Changing a nanobody against a bacterial helix-turn-helix protein

The binder covers a stretch of helices and loops on its target, a bacterial DNA-binding helix-turn-helix (HTH) domain-containing protein. This surface mixes hydrophobic and charged side chains with a glycine-rich turn. The binder is a nanobody, numbered sequentially rather than by an antibody scheme. All structures and binding effects here come from computation, not experiment.

Target: MPLPPHIQGIQKLPTQFDLPDEGIVLEDIEKKLIHRAIEKAGGNKSKAAKLLGITRRKLYSMLERLG

Starting binder: EVQLVESGGGLVQAGDSLRLSCTASGRTSSYDEVAWFRQAPGKEREFVSVIIRIVGVTDYADSVRGRFSISADSAKNTVYLQMNSLKPEDTAVYYCAVAPLDADGSWTDPSVYSHWGQGTQVTVSS

Backbone model:
């Protein structure tokens, strides 16, 4: 079964997270979260990193790996 | 050093379409954010559209939203701006620009971009 692209954003889940029985592609979720954060920040990487709860350096490292 | 070459400009009539290309060469691997800006005579350079290719984010100035579409062909190191329903107000020199992964600031701010093409003229007659 091919993994579908995930277009749904992950809402804040501080208390609950449910992993589907068929699994997920973690990189796809990572891309979607980074996409949404950068979009909300208007391209500002410091603001996007803050939305993701990570450092700007970590965001930069993630983009390098994904690219 | 990265170099950018725009192409595809020309003289067209209102309502026509044009597709601009921005082809990057040289040290391209660190430049993922690509934007189009334009400058009409006597006006400041203004934001048109942006794409962040790694994560697929795009945005547009309100004046072009719904008429222009930005896309990328990573195999050709080329970003396209499809301009439909052109108006005389779209007459300008169009520039492409790139920002490195470590650049910070709003994508509508020209100072975020480290490298610029020479520009291609788009003239829309009524």
């Amino acid at each position: 079964m091919p993994l579908p692209p995930h277009i749904q954003g992950i809402q804040k889940l501080p208390t609950q997270f449910d992993l589907p029985d068929e699994g997920i592609v973690l990189e796809d979720i990572e891309k979607k979260l980074i996409h949404r954060a950068i979009e909300k920040a208007g391209g500002n990487k410091s603001k996007a990193a803050k939305l993701l709860g990570i450092t700007r350096r970590k965001l930069y490292s993630m983009l390098e790996r994904l690219g | 050093e990265v170099q950018l070459v725009e192409s595809g400009g020309g003289l067209v009539q209102a309502g026509d379409s044009l597709r601009l290309s921005c082809t990057a060469s040289g040290r391209t691997s660190s430049y993922d954010e690509v934007a189009w800006f334009r400058q009409a005579p006597g006006k400041e350079r203004e934001f048109v559209s942006v794409i962040i290719r790694i994560v697929g984010v795009t945005d547009y100035a309100d004046s072009v939203r719904g008429r222009f579409s930005i896309s990328a062909d990573s195999a050709k190191n080329t970003v396209y701006l499809q301009m439909n329903s052109l108006k005389p107000e779209d007459t300008a020199v169009y520039y492409c620009a790139v920002a490195p992964l470590d650049a910070d600031g709003s994508w509508t701010d020209p100072s975020v971009y480290s490298h610029w093409g020479q520009g291609t003229q788009v003239t829309v007659s009524s």

At the start, the binder's CDR2 lies against the target's His35 and Leu63, while CDR3 spans the turn from Gly42 to Asn44 and reaches Arg56 and Tyr60. Each mutant is made from the running best and compared with it.

1. Q: Is P100G predicted to be deleterious to binding? A: No; it is predicted to be advantageous. Neither proline nor glycine at this CDR3 position makes steady contact with the target, but the backbone of binder Ala103 gains a hydrogen bond to target Lys45. Removing the rigid proline may let the loop settle more comfortably. This mutant becomes the running best.

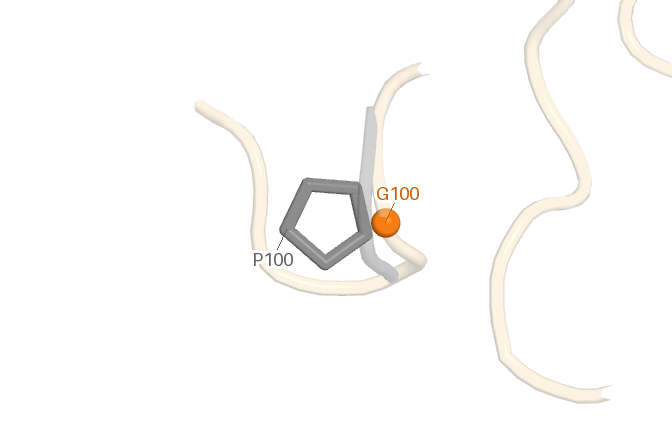
P100G, with no target residue near enough to draw; close-ups show old side chains in gray, new ones in orange and target residues in blue. Dashes in these pictures mark polar contacts in a single prediction; the text goes by what most predictions agree on, which may be fewer bonds.

2. Q: How does A103Q/D104N/S106G affect computed affinity? A: Affinity decreases. In CDR3, Gln103 trades a backbone hydrogen bond to target Lys45 for a side-chain bond to the backbone of target Gly43. Asn104 still bonds to target Ser46 but, being uncharged, loses the salt bridge with target Arg56. Position 106 only grazes the turn either way. The missing charge is a plausible cause, though binder Gly105 and Leu101 also lose contacts. The changes are dropped.

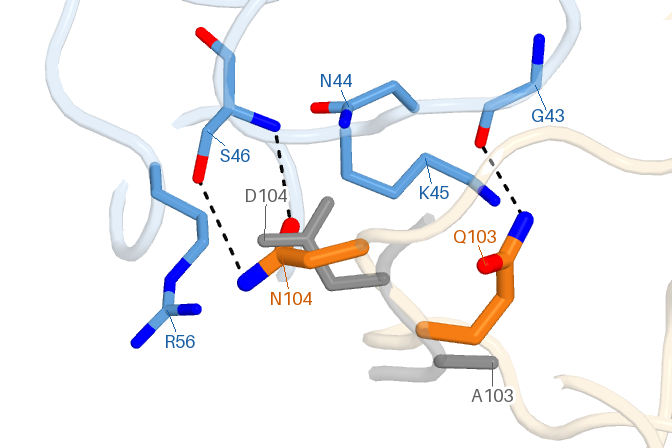
D104N and A103Q beside target Gly43, Asn44, Lys45, Ser46 and Arg56.

3. Q: Does G105T raise, lower or preserve predicted binding? A: It lowers it sharply, leaving no reliable model of the complex. In the running best, Gly105 of CDR3 hydrogen bonds to target Asn44, backbone to backbone. A branched threonine probably crowds this close approach or resists a backbone shape that glycine adopts easily. Glycine stays.

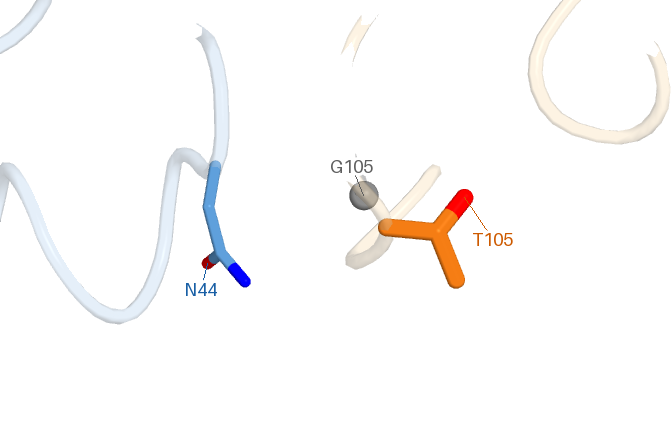
G105T next to target Asn44.

4. Q: Does A103S/D104N/W107S gain or lose predicted affinity? A: It loses a great deal, and its placement becomes uncertain. Beforehand, binder Ala103 bonds to target Lys45, Asp104 pairs with target Arg56, and Trp107 lies on target Gly42 and Gly43. Glycines leave backbone exposed for a flat ring to cover, which serine cannot do. Losing both ring and charge may be too much, and the mutant is discarded.

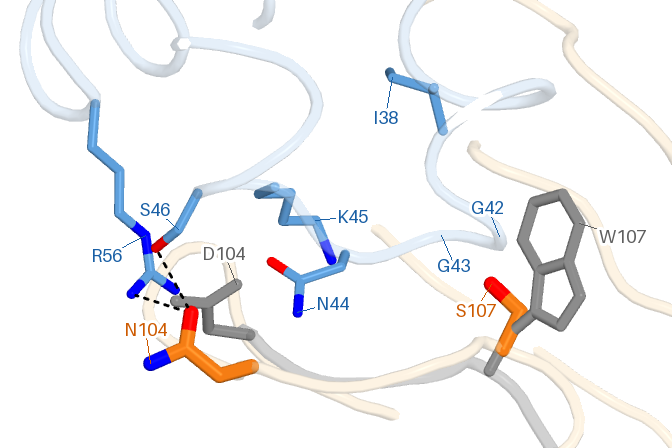
D104N and W107S with target Ile38, Gly42 through Ser46, and Arg56.

5. Q: Is V55Y/D104N/W107S expected to be deleterious to binding? A: Yes, severely so, with no dependable binding arrangement. Val55 in CDR2 normally rests on target Ile34 and His35, where tyrosine may be too bulky. However, D104N and W107S also appear in the previous poor mutant, so the tyrosine cannot be judged separately. None of these changes is kept.

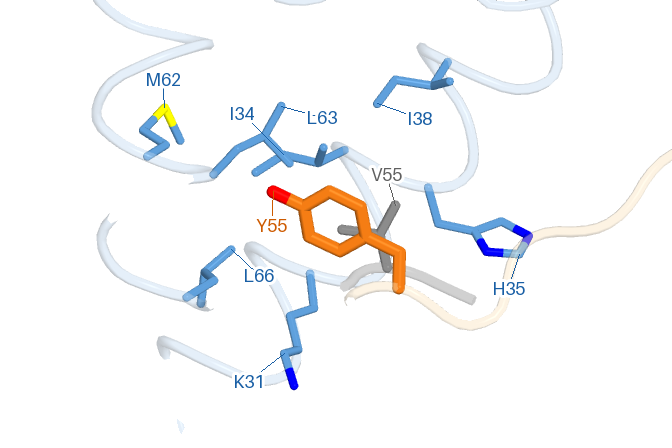
V55Y overlaid on the earlier design's pose, near target Lys31, Ile34, His35, Ile38 and Leu63.

6. Q: What does A103S do to modelled affinity? A: It has no discernible effect. The hydrogen bond to target Lys45 now comes from the serine hydroxyl instead of the binder backbone, apparently an even exchange. This suggests that the other changes account for the loss in mutant 4. The running best keeps alanine.

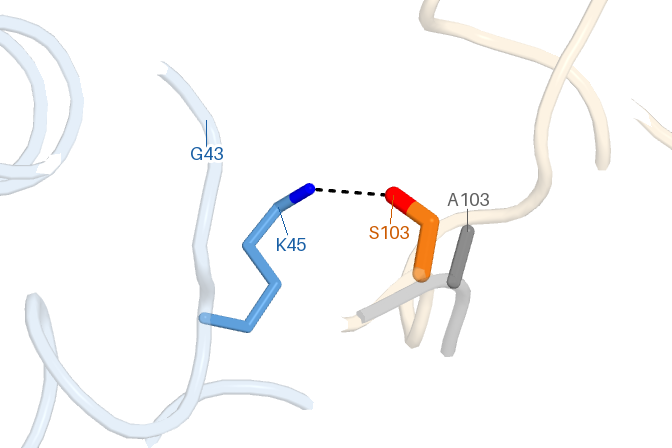
A103S beside target Gly43 and Lys45.

7. Q: Does I54V/L101K/S106A raise, lower or preserve computed binding? A: It raises it. Val54 in CDR2 keeps isoleucine's contacts with target Leu63, Leu66 and Gly67. In CDR3, leucine's packing on target Tyr60 and Glu64 gives way to a backbone hydrogen bond from Lys101 to Tyr60, while Ala106 just brushes the turn. Binder Ile52 and Val55 gain packing on target Ile38 and Leu63 respectively, although several CDR3 contacts lapse. A positive charge near target Glu64 may help, but no change can be credited alone. All three carry forward.

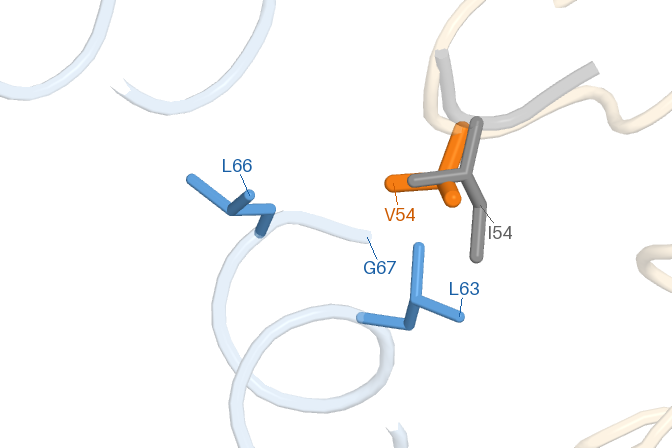
I54V against target Leu63, Leu66 and Gly67.

8. Q: Is I52T/A103S/W107Y predicted to gain or lose affinity? A: It gains affinity. Thr52 in CDR2 gives up isoleucine's contact with target Ile38, which binder Val57 now touches. Ser103 bonds to target Lys45 through both backbone and hydroxyl, replacing alanine's bond to target Tyr60. Tyr107 loses tryptophan's contact with target Ile38 but still covers target Gly42 and Gly43, keeping the backbone bond to Gly42. Binder Lys101 and Asp102 also gain packing on target Glu64 and Tyr60 respectively. Since A103S alone is neutral in an earlier background, the benefit may lie in the other changes or the combination. This is the new running best.

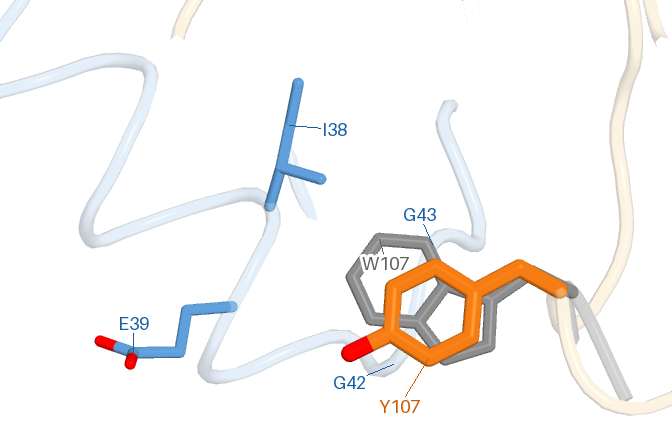
W107Y with target Ile38, Glu39, Gly42 and Gly43.

9. Q: Is V54I/V57T/K101L deleterious to predicted binding? A: Yes, strongly. Ile54 touches the same target residues as valine. Thr57 in CDR2 still packs on target Ile38 and Glu39 but swaps packing on target His35 for a bond to its backbone. In the running best, Lys101 lies along target Tyr60 and Leu63 and forms a salt bridge with target Glu64; leucine loses the bridge and the Leu63 contact. That loss, or a polar group beside hydrophobic Ile38, could explain the drop. The mutant is set aside.

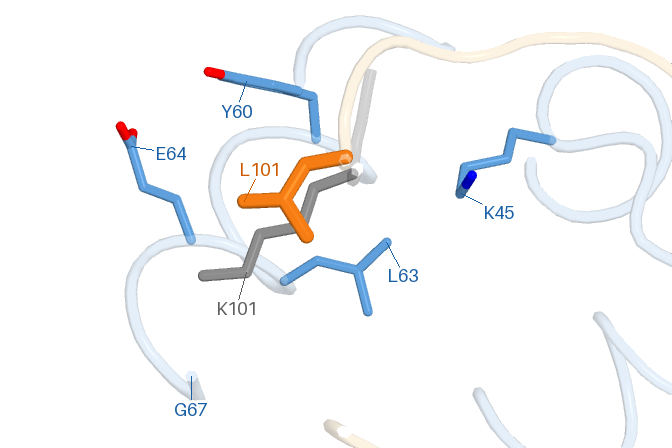
K101L among target Lys45, Tyr60, Leu63, Glu64 and Gly67.

10. Q: What is the effect of R53F/D104E/Y107F on expected affinity? A: Affinity decreases greatly, and no trustworthy pose emerges. Arg53 in CDR2 only skims target Gly67 beforehand, and phenylalanine preserves a ring at 107. Glutamate keeps the charge of Asp104, but its extra length may spoil the hydrogen bonds to target Lys45 and Ser46. That explanation is not tested separately, and the running best stands.

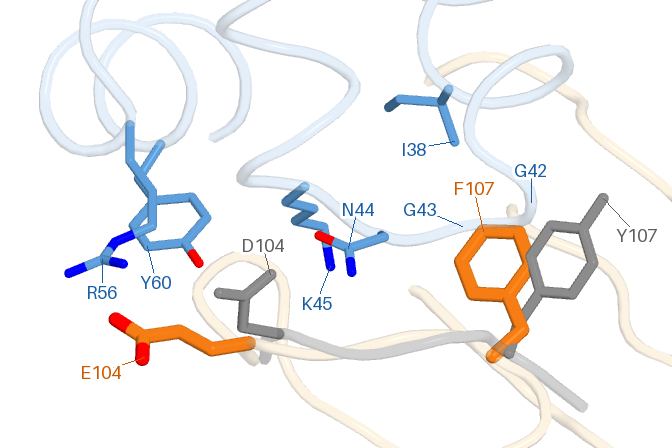
D104E and Y107F near target Gly42, Gly43, Lys45, Arg56 and Tyr60.

11. Q: Does K101E raise, lower or preserve modelled binding? A: It lowers it drastically, and the binder can no longer be placed with confidence. This single change puts a negative charge where lysine pairs with target Glu64. Repulsion is the likely reason, which fits neutral leucine still giving a defined complex. Lysine stays.

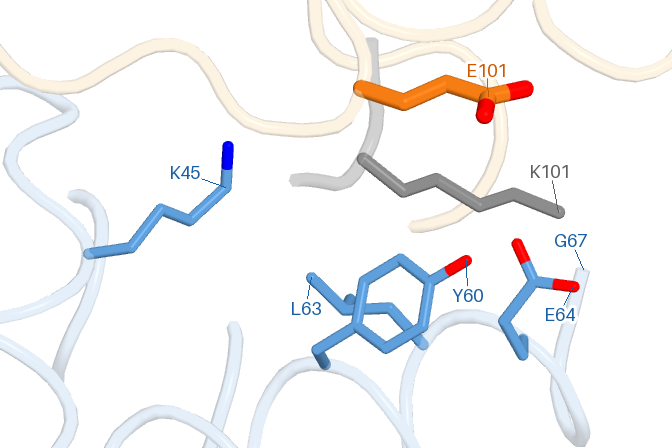
K101E laid onto the earlier design's pose, with target Tyr60, Leu63 and Glu64.

12. Q: Does D102Y/D104S/G105Y gain or lose computed affinity? A: It loses heavily, with no credible model of the complex. In the running best, CDR3's Asp102 packs on target Tyr60 and bonds through its backbone to target Arg56. Serine at 104 cannot form the salt bridge to that arginine, and tyrosine adds bulk at 105, where threonine alone is already damaging. Any of these could contribute, and none is retained.

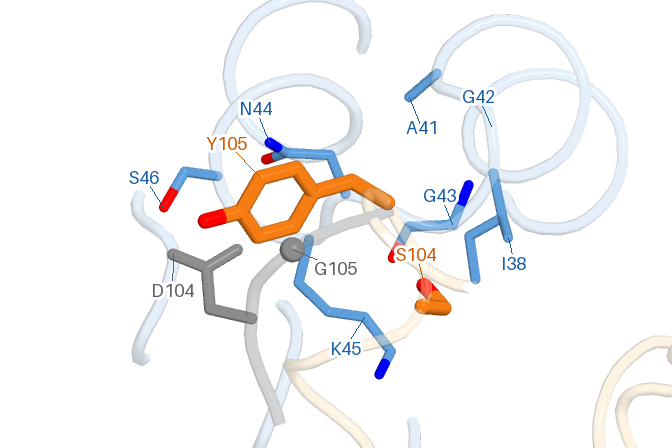
G105Y and D104S superimposed on the earlier design's pose, beside target Ile38 and Ala41 through Ser46.

13. Q: Is V55T/G105P/Y107E predicted to harm binding? A: Yes, badly, and the pose is unresolved. Threonine brings a hydroxyl to where Val55 packs on target Lys31, Ile34 and His35. Proline at 105 restricts the backbone and lacks an amide hydrogen, which could disrupt pairing with target Asn44. Glutamate removes the ring covering the target's glycines. These effects cannot be separated, and the running best is unchanged.

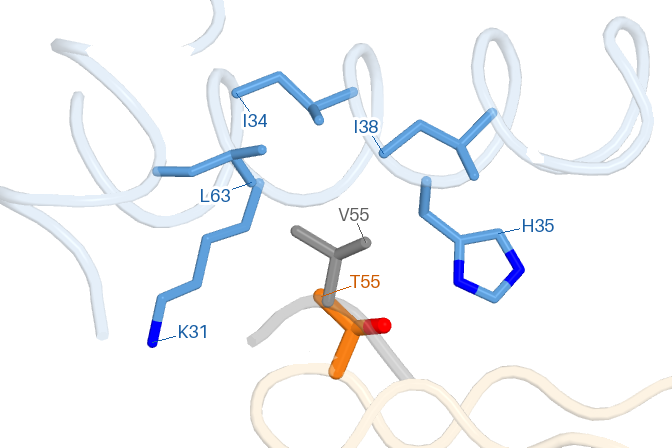
V55T placed on the earlier design's pose, near target Lys31, Ile34, His35, Ile38 and Leu63.

14. Q: How does V54I/V57S/P110D alter predicted affinity? A: Affinity decreases steeply, with no convincing placement. Isoleucine at 54 fits in earlier designs, whereas serine offers less surface than Val57 for packing on target His35, Ile38 and Glu39. Pro110 has no lasting target contact but may shape CDR3. This mutant shares V54I and a polar residue at 57 with mutant 9, so either may matter. It is not taken forward.

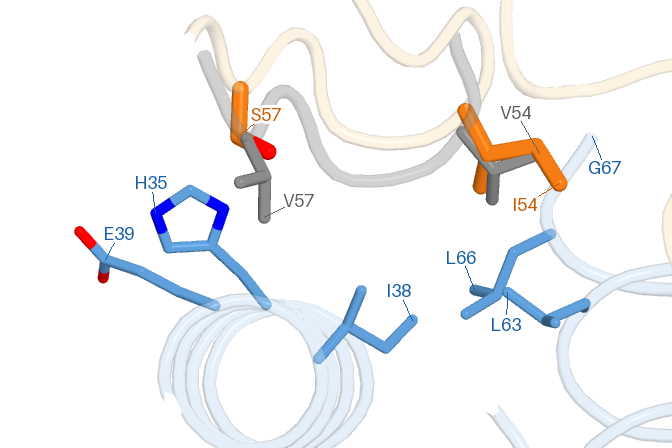
V54I and V57S facing target His35, Ile38, Glu39, Leu63, Leu66 and Gly67.

15. Q: Does D104E/A106I/Y107K raise, lower or preserve expected binding? A: It lowers it greatly, and the modelled arrangement is unreliable. Glutamate again lengthens the side chain that meets target Ser46 and Arg56. Isoleucine adds bulk where Ala106 lightly touches the turn, and a flexible lysine replaces the flat ring over target Gly42 and Gly43. A poorer fit along the turn is plausible, and the changes are dropped.

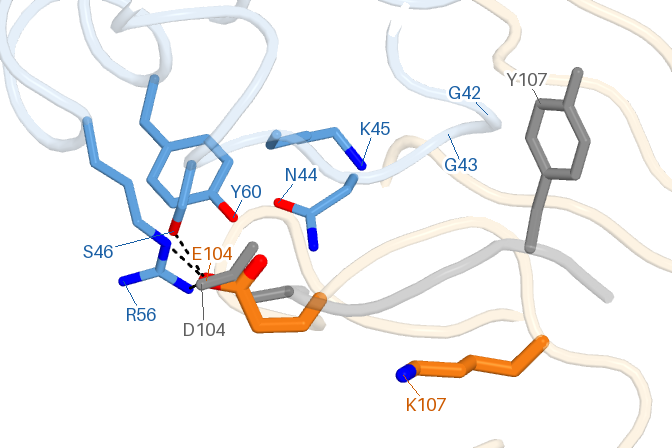
D104E and Y107K with target Gly42 through Ser46, Arg56 and Tyr60.

16. Q: Does D32Y/R53L/Y107T gain or lose modelled affinity? A: It loses much affinity. In CDR1, Asp32 only grazes target Lys45, while Tyr32 packs on target Tyr60 and Leu63. Leu53 loses arginine's faint contact with target Gly67. Thr107 keeps the backbone bond to target Gly42 and adds a hydroxyl bond, but no longer packs on it. Binder Lys101 loses its salt bridge with target Glu64, perhaps displaced by Tyr32, and binder Asp102 loses its bond to target Arg56. The new contacts apparently do not compensate, so the mutant is discarded.

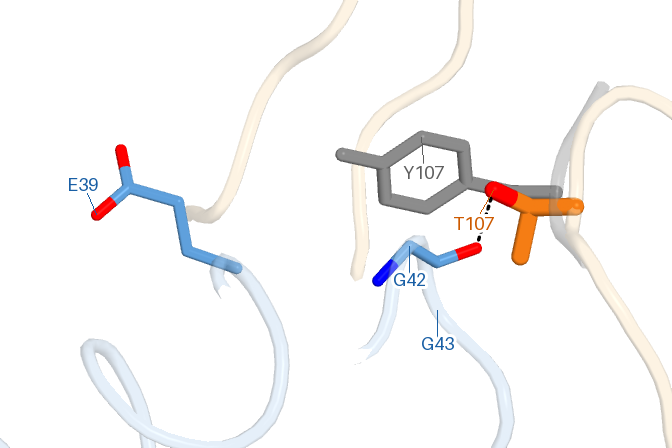
Y107T beside target Glu39, Gly42 and Gly43.

The overall best is mutant 8, carrying I52T/I54V/P100G/L101K/A103S/S106A/W107Y. It is predicted to bind far better than the starting nanobody, with moderate confidence in the modelled interface.

Final binder: EVQLVESGGGLVQAGDSLRLSCTASGRTSSYDEVAWFRQAPGKEREFVSVITRVVGVTDYADSVRGRFSISADSAKNTVYLQMNSLKPEDTAVYYCAVAGKDSDGAYTDPSVYSHWGQGTQVTVSS

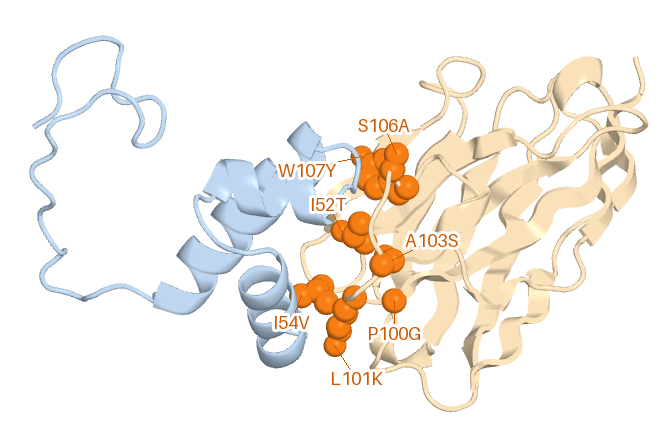
The whole final complex, with the target pale blue, the binder pale orange and side chains that differ from the start as orange spheres.

The predictions favor a binder with compact hydrophobic side chains in CDR2: valines at 54, 55 and 57 cover the target's Ile34, His35, Ile38, Leu63 and Leu66. They also favor complementary charges, with binder Glu33 at target Lys45, Lys101 at target Glu64, and the short Asp104 at target Arg56 and Ser46. Along the rest of CDR3, the preferred arrangement has glycine at 100, Asp102 against target Tyr60, small residues at 103 and 106, Gly105 paired with target Asn44, and an aromatic ring at 107 over the target's glycines.

The clearest things to avoid, each predicted from a single change, are a negative charge at 101 and a branched side chain at 105. Replacing Asp104, putting polar residues at 55 or 57, or removing the ring at 107 also looks unfavorable, though that evidence comes only from combined changes.